Engineer: The target is the DUF6017 domain-containing protein from Faecalibacterium prausnitzii.

Target sequence: MLLRACPDDEDTIYQIVDLLVDTCSTKRKLLRVAGDDKPAEVVRSRFMKLNADHIRFVLKCLAESTAPVRNIKQYLLAALYNAPTTMQRYYQNQTNHDLLNRG

Starting binder: SYNPLAALTYNTQVKRRFKAGLAAGEDTVDPREVAREIPGLSMREVGGNAVFYDPQGDVALEVPPDANLRELIREADRREEQLMRELLRAL

Predicted structure:
Amino acid sequence: MLLRACPDDEDTIYQIVDLLVDTCSTKRKLLRVAGDDKPAEVVRSRFMKLNADHIRFVLKCLAESTAPVRNIKQYLLAALYNAPTTMQRYYQNQTNHDLLNRG
Amino acid sequence: SYNPLAALTYNTQVKRRFKAGLAAGEDTVDPREVAREIPGLSMREVGGNAVFYDPQGDVALEVPPDANLRELIREADRREEQLMRELLRAL
């Protein structure tokens, strides 16, 4: 029994793994990520540093999206690439908001 | 923190190599050759088994010494399920 797993999250996690494998195994020198061509080795290196907090953050962002995601793989690739920076800025803004509101 | 994602990605790359060998008509494979073909993968013999490690030093796959390619693929599938369960529990 998988009480911690949600079926929609599990499917998304399998898609993330497929993306990571494809990125790590590509013979291409450049990968298009978030609208820019990136060296494949840089993308690979960044993906190897992803942890569970990054994955949870990406799942949270996808769940909170107010518009339909038309290309889930392109969305996930960009979100995963940017997660270390985007997650850090998100929690920094949340901390500032909490401080301002506690008055 | 524990990161099973790297072990998962390298387990899958090793499995793809085993499947390629099977499709080419091979029955067995040298684990040392597999590790040389996949950048970032290393292999050590531990207790008679071949153990593949991802670049962070985590176990991607451990296989017995006399396994043919079909058995190796089954071992890779079993490890994949284990690693996926570990990832899901961490989330």

Analyst: All the structures and binding outcomes here are computed predictions, not measurements.

Engineer: What does R16Q do in the binder's first helix?

Analyst: Predicted binding is about the same, so the starting design remains the baseline. R16 lies against target V21 and forms a salt bridge with D22. Glutamine loses the bridge and only grazes V21, while binder Q13 leaves target S25. The charge pair apparently contributes little here.

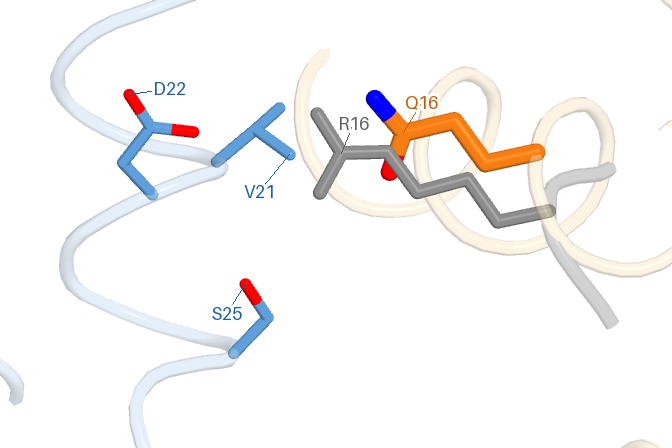
R16Q beside target V21, D22 and S25, with the old side chain gray, the new one orange and target residues blue. Here and below, any dashes link polar atoms that lie close in one sampled model; only those that persist from model to model count as bonds in the text.

Engineer: And N3Y/L91Y, at the binder's two ends?

Analyst: The calculation has no real preference, and the baseline stays. Y3 trades a hydrogen bond to the target's L50 backbone for contact with N51, A52 and I55. Y91 keeps target I13 and R56, leaves A52 and I55, reaches L59 and hydrogen-bonds to D9. Gains and losses may cancel.

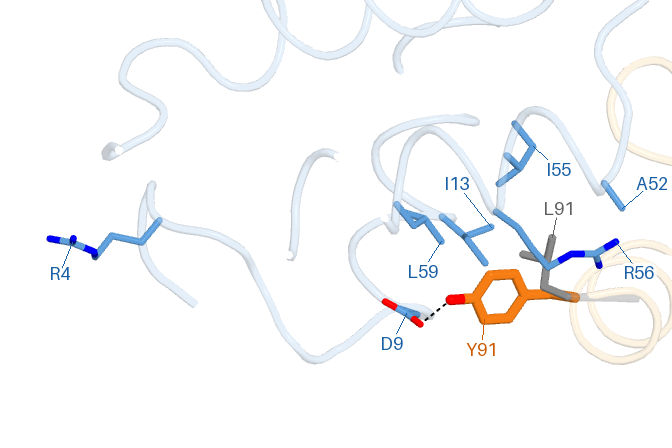
L91Y among target D9, I13, A52, I55, R56 and L59.

Engineer: How does L88H/A90L fare in the third helix?

Analyst: It comes out level and is not kept. H88 holds target I13 but loses E10. L90 adds contact with target A52 and retains the hydrogen bond to R56, which uses the binder's backbone and so needs no particular side chain.

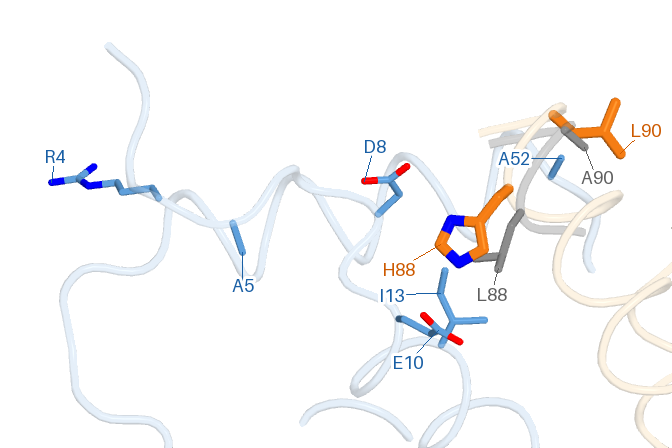
L88H/A90L near target E10, I13 and A52.

Engineer: What about L91V alone?

Analyst: Predicted binding is stronger, and this mutant becomes the baseline. Valine touches the same target residues as leucine: I13, A52, I55 and R56. Elsewhere, binder Y10 gains target M48 and binder T9 loses target L20. The shorter branched side chain may fit more comfortably, but the contacts alone don't explain the gain.

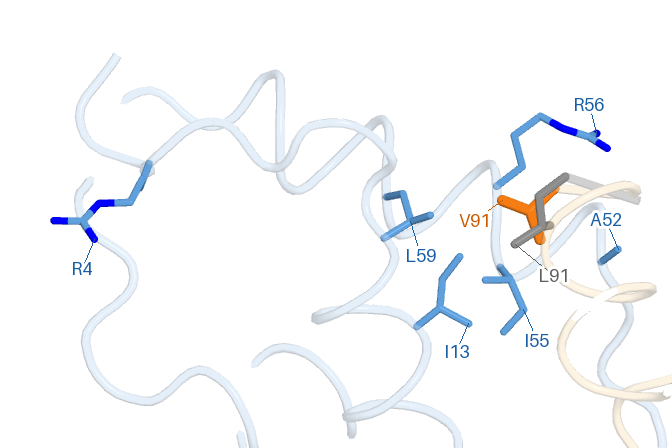
L91V with target I13, A52, I55 and R56.

Engineer: What happens with L5W/M84L, in the first and third helices?

Analyst: The calculation strongly disfavors it, so both swaps are dropped. L5 sits among the target's hydrophobic L20, L50 and I55. Tryptophan leaves L50 and reaches I16 and V17, while binder N3 shifts its contacts. L84 keeps target Y14 and adds V17. The big ring may be too bulky for a site that suits leucine, though neither swap is tested alone.

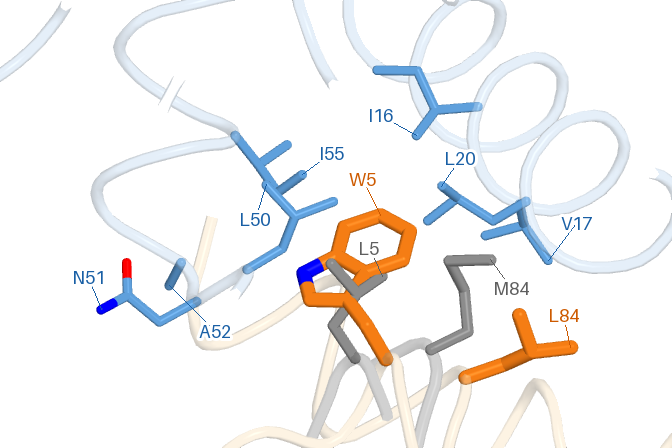
L5W/M84L with target I16, V17, L20, L50 and I55.

Engineer: And Y10A/Q13M, both in the first helix?

Analyst: This pair is favored by the calculation and joins the baseline. A10 nearly lets go of target M48, while M13 reaches C24 and M48, where glutamine touched S25. Binder T9 gains target L20 and M48, and binder P39 gains R44. Methionine plausibly suits this nonpolar patch better, but removing the tyrosine could matter too.

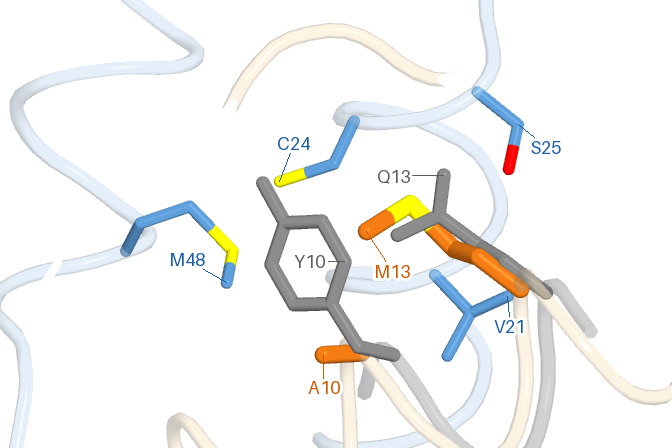
Y10A/Q13M beside target V21, C24, S25 and M48.

Engineer: What comes of A23E/E45I/E71D?

Analyst: Predicted binding hardly moves, and the baseline stands. These binder positions, in the first helix, first strand and third helix, make no lasting contact with the target before or after, which probably explains it.

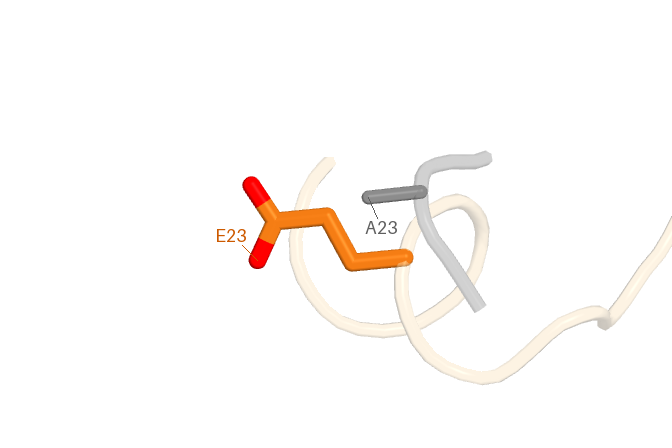
A23E, with no target residue near enough to draw.

Engineer: How about A10V/T12M/D54T?

Analyst: Binding is predicted to be stronger, and all three carry forward. In the first helix, V10 restores packing against target M48, and M12 covers V17 as well as the V21 that threonine touched. Loop position 54 has no steady contact either way. Added hydrophobic coverage is the likely reason, although no single swap can take the credit.

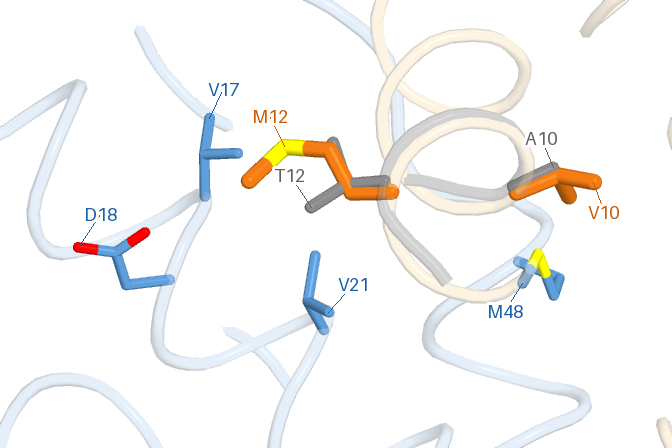
A10V/T12M with target V17, D18, V21 and M48.

Engineer: What does T9M do in that same helix?

Analyst: It makes little difference to the calculation and is left out. Methionine keeps target L20 and V21 and exchanges C24 for F47 and M48. Binder V10 loses M48 meanwhile, so the packing seems merely redistributed.

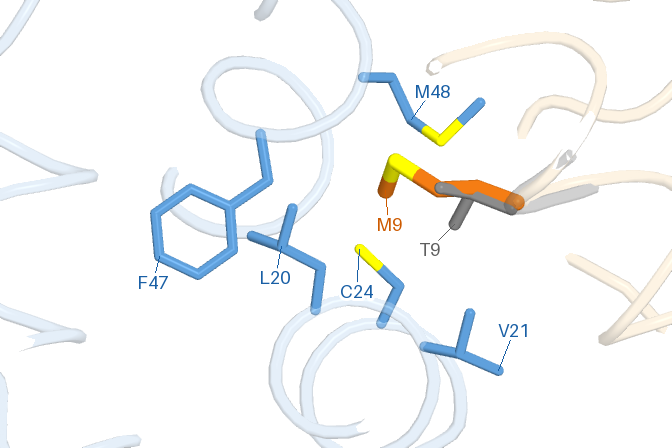
T9M among target L20, V21, C24, F47 and M48.

Engineer: And T9Y/P39Y?

Analyst: Predicted binding is weaker, so the baseline holds. Y9 keeps target L20, meets M48 and hydrogen-bonds to the F47 and M48 backbone, but gives up V21 and C24. In a binder loop, Y39 adds target S45 and M48 to proline's R44 contact. Two rings may crowd M48, or the loop may miss proline's rigidity; this mutant can't separate those effects.

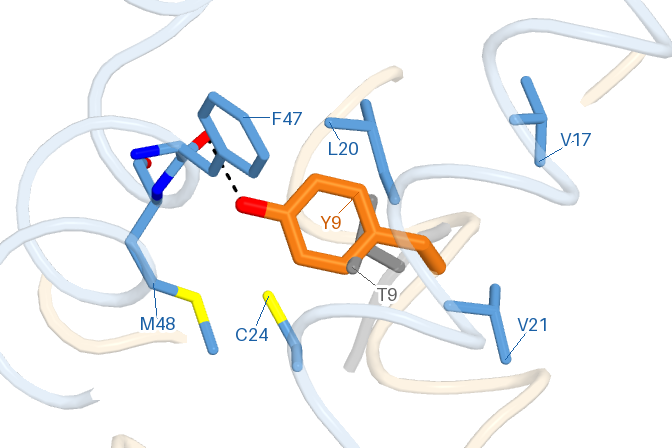
T9Y beside target L20, V21, C24, F47 and M48.

Engineer: Where does N3L/R16V/V91Y land?

Analyst: It is disfavored by the calculation and set aside. L3 touches target K49 and N51 but loses the hydrogen bond to L50. V16 loses target V21 and the D22 salt bridge. Y91 again exchanges target A52 and I55 for D9 and L59. Each position tolerated change earlier, so the losses may add up, or tyrosine may cost more when it replaces valine.

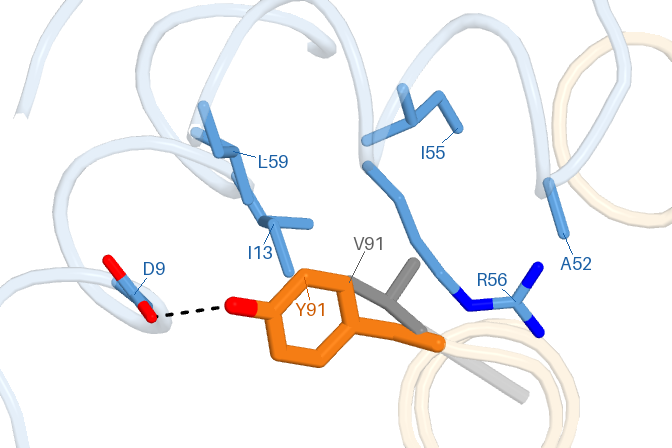
V91Y with target D9, I13, A52, I55, R56 and L59.

Engineer: What about T9I/Q56H/V91I?

Analyst: Predicted binding matches the baseline, which stays. I9 keeps threonine's contacts and adds target M48, while I91 touches the same residues as valine. In a binder loop, H56 loses glutamine's hydrogen bond to the M48 backbone and only brushes M48 and K49. Extra packing may offset the lost bond.

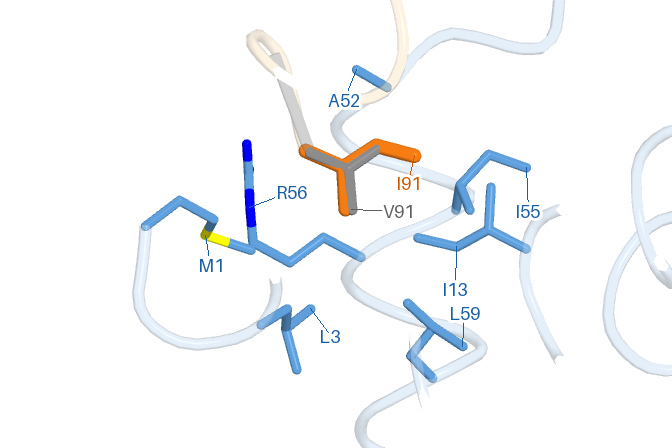
V91I near target I13, A52, I55 and R56.

Engineer: And E37D/L88K, in the second and third helices?

Analyst: The calculation rates it about even, so neither is adopted. Binder position 37 only skims target K27 either way. K88 leaves target I13 but forms a salt bridge with E10 and a hydrogen bond to Y14. Such polar contacts compete with water, which may be why they bring no net gain.

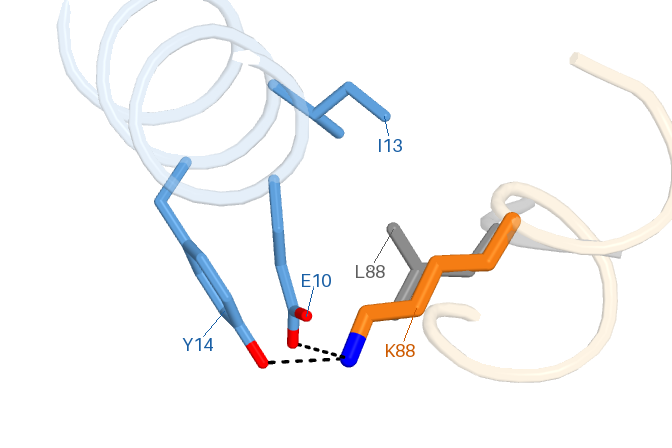
L88K with target E10, I13 and Y14.

Engineer: How does the loop swap P55I do?

Analyst: There is no clear change in predicted binding, and proline stays. Isoleucine keeps target M48 and adds K49, but binder V10 loses M48, suggesting another even trade.

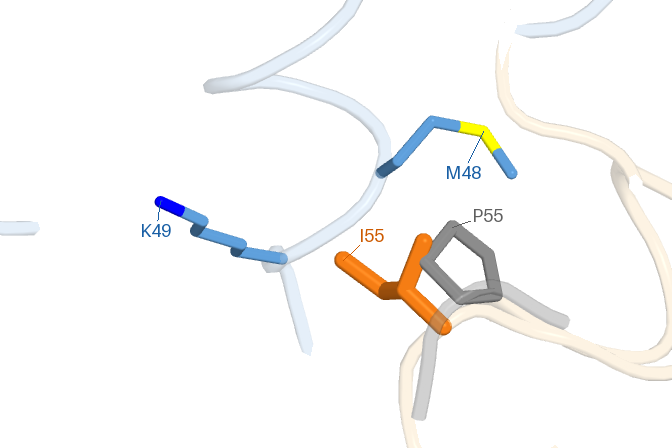
P55I beside target M48 and K49.

Engineer: What of T9I/Q56H/D66T?

Analyst: It is neither favored nor disfavored by the calculation, leaving the baseline as it is. I9 again adds target M48, and H56 rests against K49 in place of the hydrogen bond to M48. Binder loop position 66 makes no steady contact. This agrees with the earlier mutant containing T9I/Q56H.

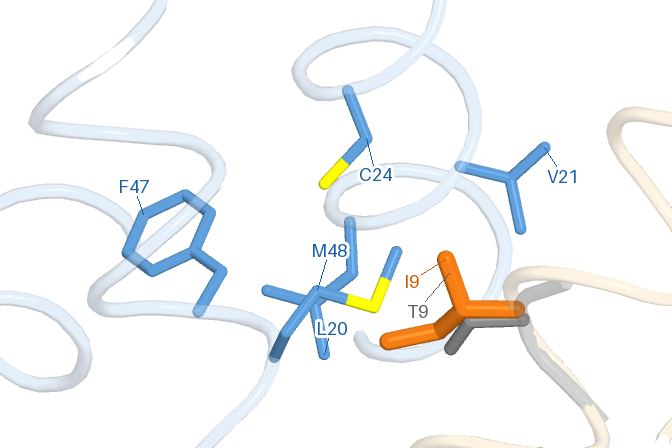
T9I among target L20, V21, C24, F47 and M48.

Engineer: And P39G?

Analyst: Predicted binding is essentially unchanged, so the swap is not retained. Proline packs against target R44, whereas glycine scarcely reaches it. That loop contact appears dispensable.

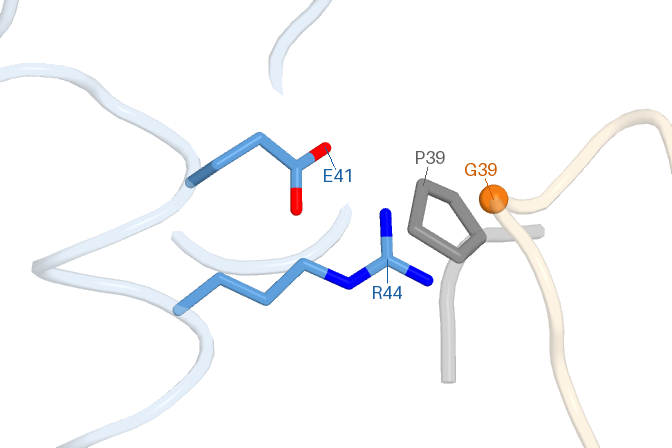
P39G near target E41 and R44.

Engineer: Which design is best overall?

Analyst: The one carrying Y10V/T12M/Q13M/D54T/L91V. Its predicted binding is far stronger than the starting design's, and its interface is modelled with confidence.

Final binder: SYNPLAALTVNMMVKRRFKAGLAAGEDTVDPREVAREIPGLSMREVGGNAVFYTPQGDVALEVPPDANLRELIREADRREEQLMRELLRAV

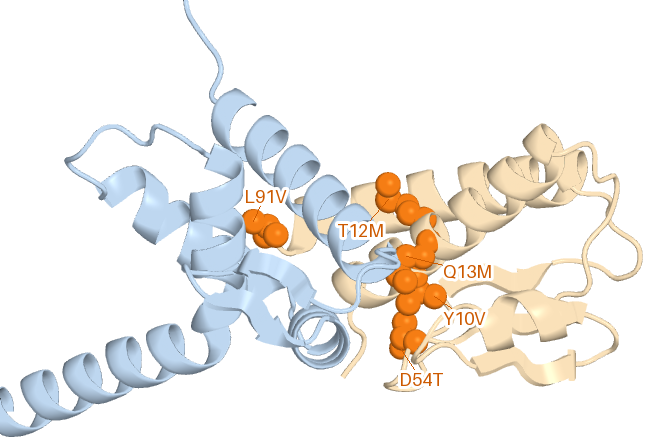
The final complex, with the target pale blue, the binder pale orange and side chains that differ from the start as orange spheres.

Engineer: So what does this target want from a binder?

Analyst: The predictions favor medium-sized nonpolar side chains along the binder's first helix. L5 sits against target L20, L50 and I55, while L8 and T9 cover V17, L20, V21 and C24. The favored mutants add valine at 10 against target M48, methionine at 12 across V17 and V21, and methionine at 13 against C24.

In the third helix, binder M84, L87 and L88 cover target I13, Y14, V17, A52 and I55. Position 91 does best with valine, or apparently isoleucine, and the backbone at 90 and 91 hydrogen-bonds to target R56.

The polar contacts of binder N3, R16 and Q56 can each be lost in some mutant without a net predicted cost, and swaps confined to positions away from the target change little. The calculation disfavors the mutants with tryptophan at 5, with tyrosines at both 9 and 39, and with tyrosine at 91 alongside the loss of N3 and R16. All involve several swaps, so the caution against bulky rings is an inference.